Antibody Fv variants against a winged helix-turn-helix DNA-binding protein

The target is a winged helix-turn-helix DNA-binding protein from Halobacteria.

Target sequence: MSIRNQQSMGFDRKEIDDKILDVLTEGRNVPSNIADELDVTRQYVQQRLQLLEAADYVQNIGRGVYELIEDPREEETHNEE

Starting Fv, numbered sequentially along each chain: VH: QVQLQESGPGLVKPSETLSLTCTVSGFPVSRYGNHWVRQAPGKGLEWLGVIFEPDVTFYNTPFTSRLTISVDTSKNQFSLKLSSVTAADTAVYYCARDDHIAFDHWGQGTLVTVSS VL: EIVLTQSPDFQSVTPKEKVTITCRASQSVGIFLHWYQQKPDQSPKLLIKHASTLESGIPSRFSGSGSGTDFTLTINSLEAEDAATYYCQQTDSNNLTFGQGTKLEIK

Folding the sequences together gives this model.
């Protein structure tokens, strides 16, 4: 059973979220670096990271460093893991 | 067209709570940063804080104990409450939208005077 | 807190002259520095975002430059309607700050 549709109910993934996920796919990162790379405010990146964390896609592992836990786009490209 | 309009009492007594509402049209509050900025008479701009849906807030450091910003998506409004006001809180209060880069639209501003 | 210090605080200028206003940040803000114009009794208006990108509808006589800590707003040929107070703003931190303002008056 795919779980991707179950995770969309309280989370509306924005275009910016895919860009954040791309950065975190390359390794752990901090909001300031992500905002610099994506040319948006740090406040906006922090907002999206809090929502992604609440959905269990990313995690703050301490001192504001985030890492990818589960890429929600995996179900869209590979179907099975 | 994008529009923001501040509303609330123009006079507040010392030690009471200043309460303002920003009514927006032309965009949903859920898609933007919803900011409050104030300007004391003859002074510069002072950022107070922001709310993003569903409840992500950032407050300017001196205001963290007195300031609450909230949003009501059903009315397309966001609000400011500033407790324990003094004469130093007399200012024009603006609401503003950020487009995730900068403040691209502002309300007209409303003067709030703190006086007995 | 990131402090933005503008220079000058006040300048009386002649129409058609070039005007330069500076903004210095207490630490690097990259390109996350924006400029606003506030005419008397009006709300601020966004002029320039990301240090140098002109907002739609703003006359081309306005330009911005800089990155890091030192930024400049330039008005190449001042017009009477440009009499206003100008503010820089940084968005590189979660605690947003404005410069103290630069007031331009027409001689």

All structures and binding changes described here are computed predictions, not measurements.

The first candidate, light-chain Asn94Leu, is classified as strongly affinity-reducing in the prediction, relative to the starting Fv, which serves as the reference. In CDR-L3, Asn94 rests against target Arg42 and Gln43, with hydrogen bonds from its backbone to Gln43 and from its side chain to the Gln43 backbone. The leucine variant cannot be placed reliably on the target. Leucine is similar in size but nonpolar, which suggests that this site needs a polar group.

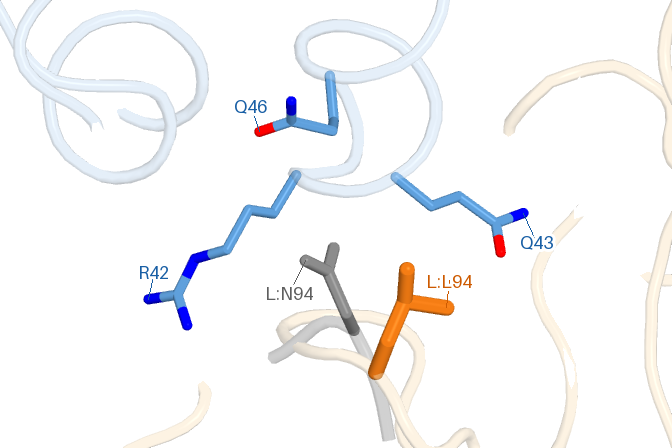
Light-chain Asn94Leu, with the old side chain in gray, the new one in orange, and target Arg42, Gln43 and Gln46 in blue. Throughout, dashed lines are the polar contacts of just the one model drawn; the text goes by what most predictions agree on, which may be fewer bonds.

With light-chain Phe32Val applied to the unchanged reference, predicted binding is greatly reduced. The CDR-L1 phenylalanine lies against target Asp36 and Asp39, whereas valine yields no dependable bound structure. A short, branched side chain probably cannot reach across the surface that the ring covers.

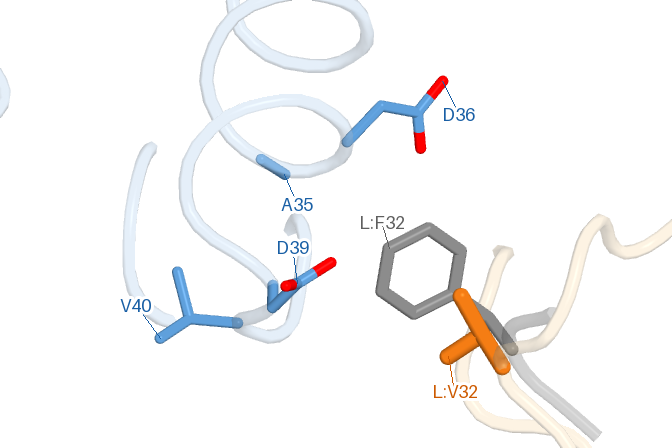
Light-chain Phe32Val beside target Ala35, Asp36, Asp39 and Val40.

Should light-chain Phe32Ile be made instead, recognition of the target is expected to deteriorate sharply. The ring's contact with target Asp36 and Asp39 again gives way to an uncertain complex. Isoleucine is larger than valine and very hydrophobic, so flat shape seems to matter here more than hydrophobicity. The reference keeps Phe32.

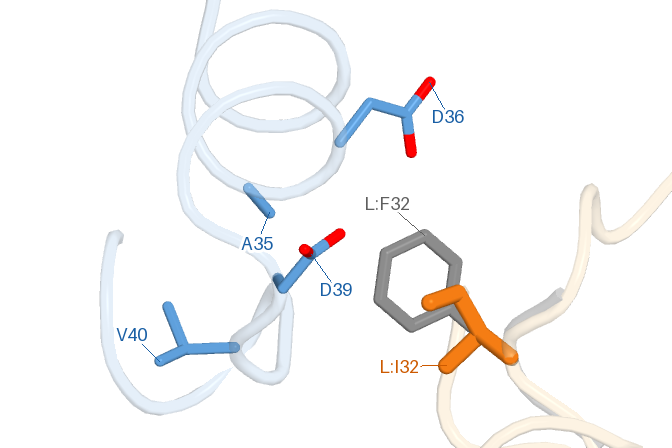
Light-chain Phe32Ile overlaid on the reference pose, with target Ala35, Asp36, Asp39 and Val40.

Heavy-chain Asp98Lys receives a computed classification of strongly affinity-reducing. This CDR-H3 aspartate only grazes target Gln43, and the lysine variant has no well-defined placement, so direct contacts do not explain the size of the loss. A longer side chain of opposite charge may disturb the loop itself. The swap is discarded.

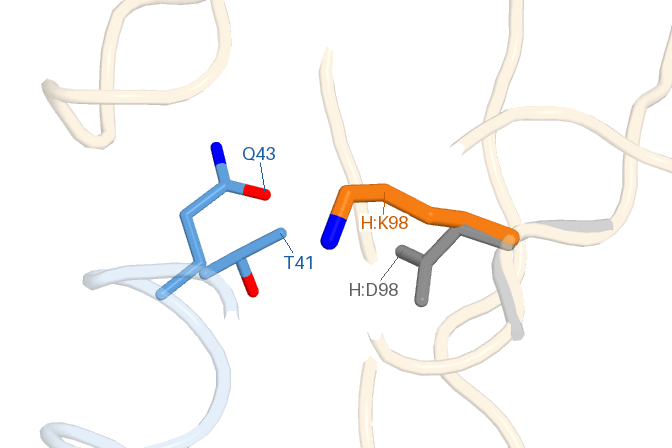
Heavy-chain Asp98Lys overlaid on the reference pose, with target Thr41 and Gln43.

With heavy-chain Ile101Val applied, modelled binding is roughly maintained. Either side chain at this CDR-H3 position just brushes target Asp39 and Thr41, so the missing methyl group apparently contributes little. Elsewhere in this candidate, heavy-chain Arg31 comes near the likewise positive target Lys14. The reference stays as it is.

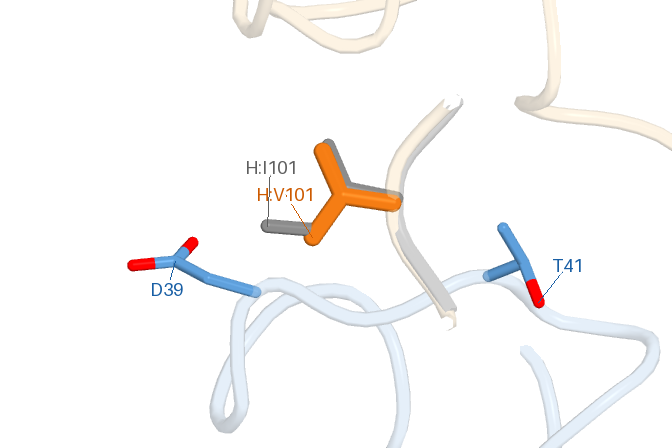
Heavy-chain Ile101Val beside target Asp39 and Thr41.

Should heavy-chain His100Gly be made, recognition is predicted to deteriorate severely. In CDR-H3, His100 forms a backbone-to-backbone hydrogen bond with target Thr41 and leans on target Tyr44, but with glycine no reliable complex emerges. Glycine could still make the backbone bond in principle, so the likely costs are lost ring packing and a more flexible loop. His100 is retained.

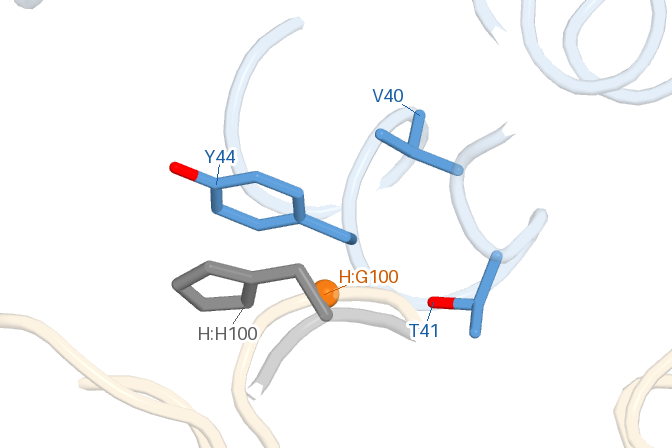
Heavy-chain His100Gly beside target Val40, Thr41 and Tyr44.

The prediction classes heavy-chain Phe58Glu as strongly affinity-reducing. The CDR-H2 ring covers Gln43 and Gln46 on a target helix, and the glutamate variant finds no convincing binding position. Glutamine is polar, but its flat amide and methylene groups pack well against an aromatic face, which a flexible, charged side chain presumably cannot replace. The swap is not kept.

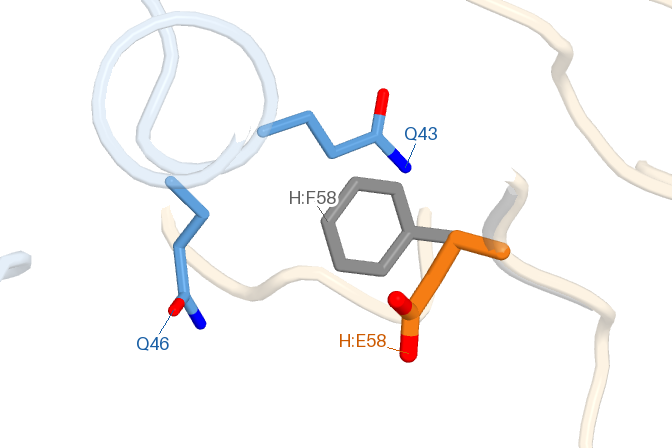
Heavy-chain Phe58Glu overlaid on the reference pose, with target Gln43 and Gln46.

With light-chain Asn94Ser applied, computed binding is reduced, though less than with leucine. The asparagine's packing and hydrogen bonds around target Arg42 and Gln43 are exchanged for an uncertain arrangement. Serine remains polar, which may soften the loss, but it is probably too short to fill the same space. The reference is unchanged.

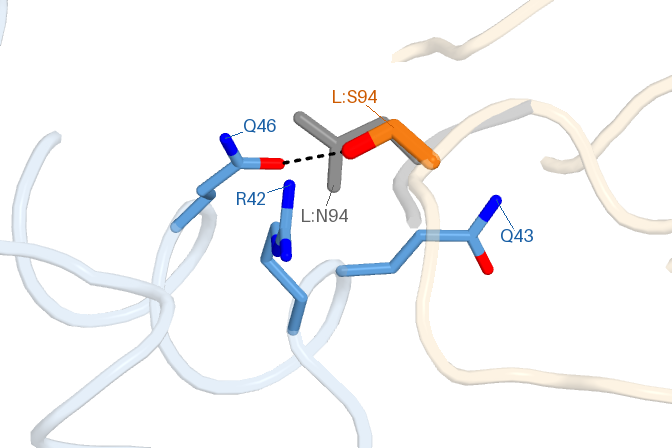
Light-chain Asn94Ser beside target Arg42, Gln43 and Gln46.

Should light-chain Leu96Ala be made, predicted recognition falls far below that of the reference. This CDR-L3 leucine meets target Gln43, as do light-chain Asn94 and heavy-chain Phe52 and Phe58. The alanine variant gives no trustworthy complex, plausibly because trimming the side chain opens a gap where the two chains close around that glutamine. Leu96 stays.

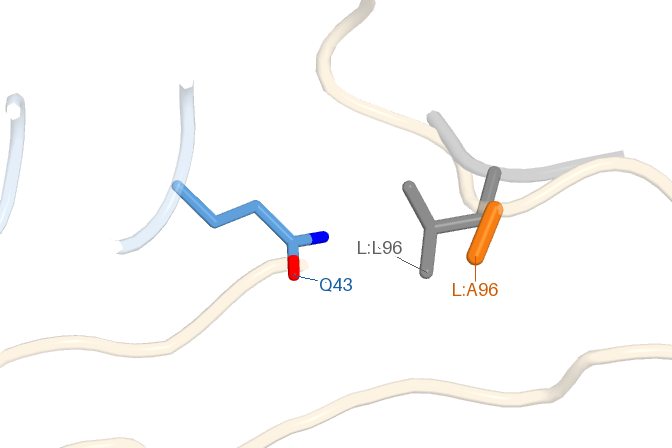
Light-chain Leu96Ala overlaid on the reference pose, with target Gln43.

For light-chain Asp92Leu, the predicted classification is strongly affinity-reducing. In CDR-L3, Asp92 holds target Arg42 through a salt bridge and a backbone hydrogen bond, while sitting close to the negative target Asp36. Leucine removes the charge and leaves the binding position unresolved. The attraction to the arginine appears to outweigh any repulsion from the nearby aspartate, and the swap is dropped.

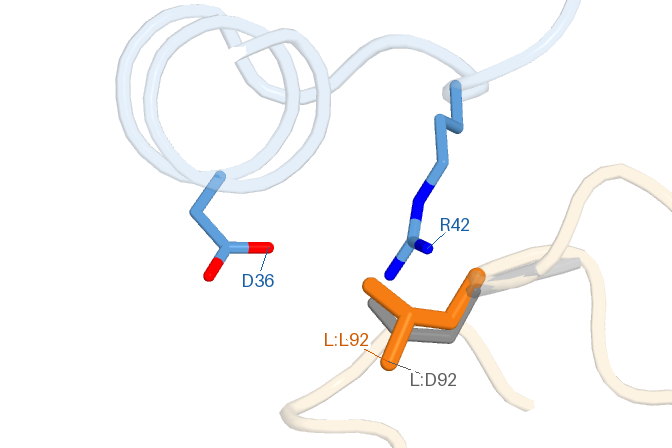
Light-chain Asp92Leu overlaid on the reference pose, with target Asp36 and Arg42.

With light-chain Asn94Gln applied, binding is expected to be reduced. Glutamine keeps the amide, but the asparagine's fit against target Arg42 and Gln43 is not reliably reproduced, perhaps because the side chain is one carbon longer. Both polar replacements cost less than leucine, suggesting that polarity and length each matter. Asn94 remains in the reference.

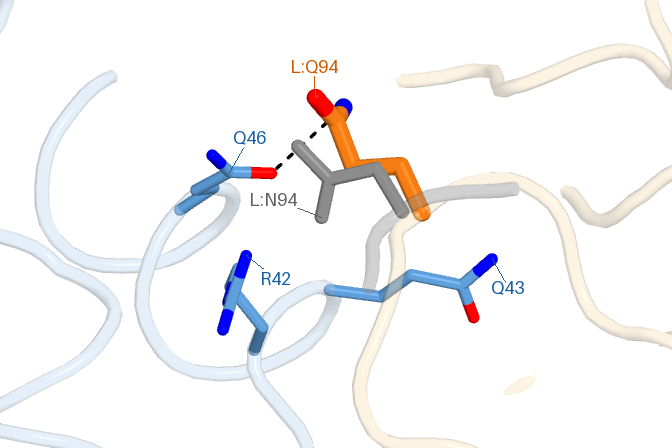
Light-chain Asn94Gln beside target Arg42, Gln43 and Gln46.

Should heavy-chain Phe58Leu be made, modelled recognition deteriorates steeply. Where phenylalanine spans target Gln43 and Gln46, leucine supports no clear bound arrangement. Because this swap preserves hydrophobic character, the earlier loss with glutamate is unlikely to reflect charge alone. The candidate is set aside.

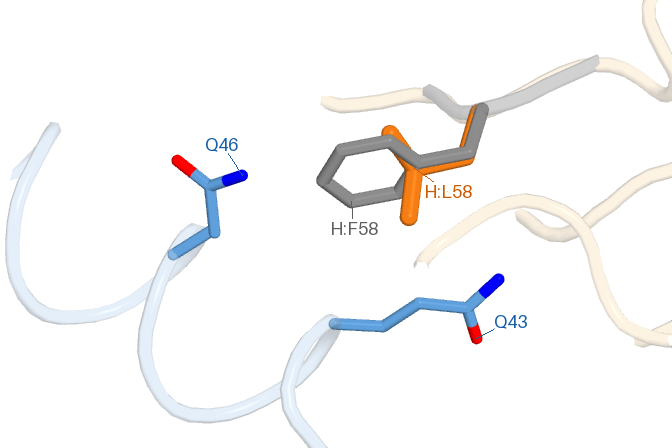
Heavy-chain Phe58Leu overlaid on the reference pose, with target Gln43 and Gln46.

Heavy-chain Phe58Val is computed to be strongly affinity-reducing. Valine offers still less surface to target Gln43 and Gln46, and its contacts cannot be assigned with confidence. Taken together, the glutamate, leucine and valine results point to a need for the broad aromatic face, which the reference keeps.

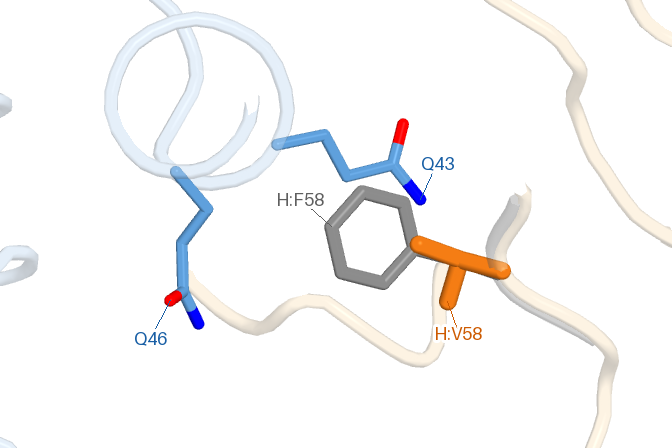
Heavy-chain Phe58Val overlaid on the reference pose, with target Gln43 and Gln46.

With light-chain Phe32His applied, predicted binding is enhanced. Phenylalanine's packing against target Asp36 and Asp39 is replaced by a hydrogen bond from histidine to Asp36. Unlike valine and isoleucine, histidine keeps a flat ring, and its hydrogen-bond donor probably suits this acidic patch better than plain hydrocarbon does. The gain comes even though light-chain His50, in CDR-L2, loses its hydrogen bond to the backbone of target Asp39. This candidate becomes the reference.

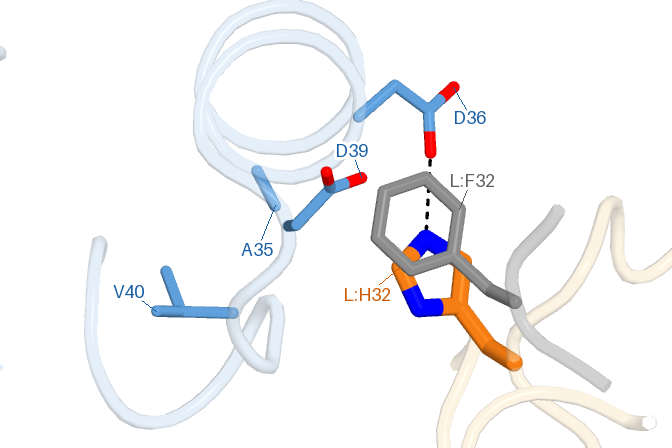
Light-chain Phe32His beside target Ala35, Asp36, Asp39 and Val40.

Should heavy-chain Arg31Ser be added to that reference, recognition is expected to improve. Neither residue at this CDR-H1 position touches the target consistently, so direct contacts do not account for the result. One possibility is relief of repulsion from target Lys14, which the arginine approaches in the heavy-chain Ile101Val candidate. The swap is carried forward along with light-chain His32.

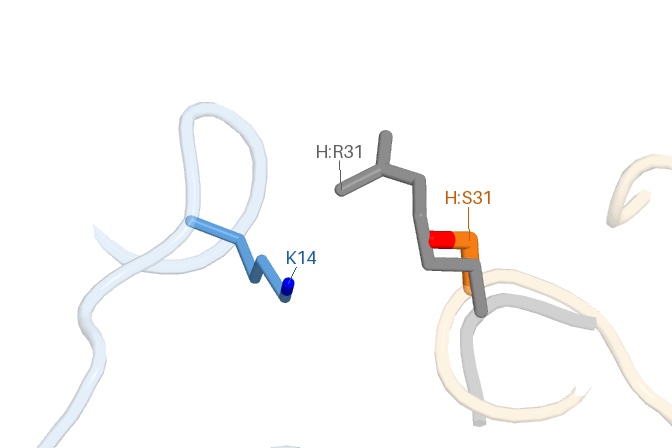
Heavy-chain Arg31Ser shown with target Lys14.

Heavy-chain Pro54Gly, made on the updated reference, is classified as affinity-enhancing in the prediction. The CDR-H2 proline sits against target Leu51, which glycine scarcely reaches. However, the neighboring heavy-chain Glu53 now contacts Leu51 and gains salt bridges with target Lys14 and Arg48. Exchanging rigid proline for flexible glycine plausibly lets the loop turn the glutamate toward these positive residues. The swap is kept.

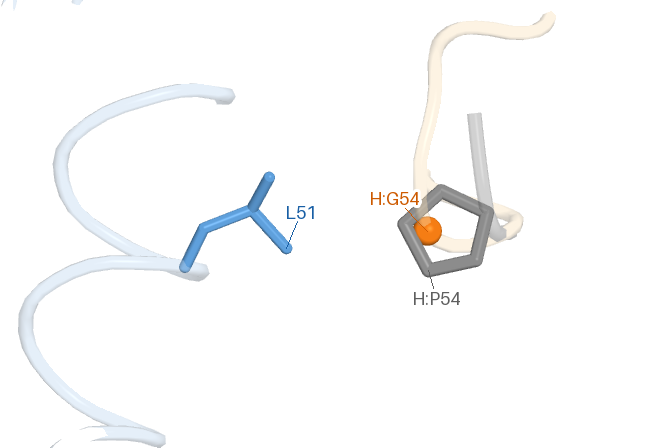
Heavy-chain Pro54Gly beside target Leu51.

The best candidate overall combines light-chain Phe32His with heavy-chain Arg31Ser and Pro54Gly. Its predicted binding is far better than that of the starting Fv, and its interface is modelled with confidence.

Final Fv: VH: QVQLQESGPGLVKPSETLSLTCTVSGFPVSSYGNHWVRQAPGKGLEWLGVIFEGDVTFYNTPFTSRLTISVDTSKNQFSLKLSSVTAADTAVYYCARDDHIAFDHWGQGTLVTVSS VL: EIVLTQSPDFQSVTPKEKVTITCRASQSVGIHLHWYQQKPDQSPKLLIKHASTLESGIPSRFSGSGSGTDFTLTINSLEAEDAATYYCQQTDSNNLTFGQGTKLEIK

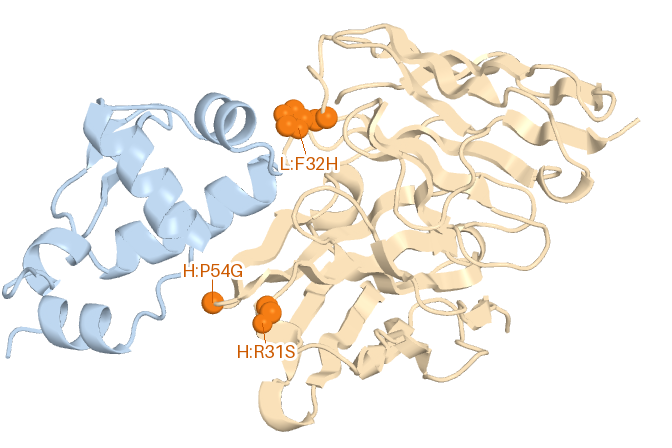
The whole final complex, with the target in pale blue, the Fv in pale orange and the side chains that differ from the start as orange spheres.

The predictions favor a binder that covers the target helix from Arg42 to Leu51 with aromatic and other nonpolar side chains. Heavy-chain Phe52 and Phe58 and light-chain Leu96 gather around target Gln43, heavy-chain His100 engages target Thr41 and Tyr44, and heavy-chain Val56 meets target Gln47 and Gln50. Of these, Phe52 and Val56 are supported by their contacts alone, since neither is varied. Asparagine is the preferred residue among those tried at light-chain 94, although its side-chain hydrogen bond to the target Gln43 backbone is absent from the final model, so its fit may matter as much as that bond.

Around this core, the predictions favor complementary polar groups: an aspartate at light-chain 92 for target Arg42, a hydrogen-bonding ring at light-chain 32 for target Asp36, and a glutamate at heavy-chain 53, with glycine beside it, for target Lys14 and Arg48. Serine is preferred to arginine at heavy-chain 31, while heavy-chain 101 accepts isoleucine or valine. The predictions disfavor removing the rings at light-chain 32 or heavy-chain 58 and 100, shortening light-chain Leu96, placing leucine at light-chain 92 or 94, and replacing heavy-chain Asp98 with a positive lysine.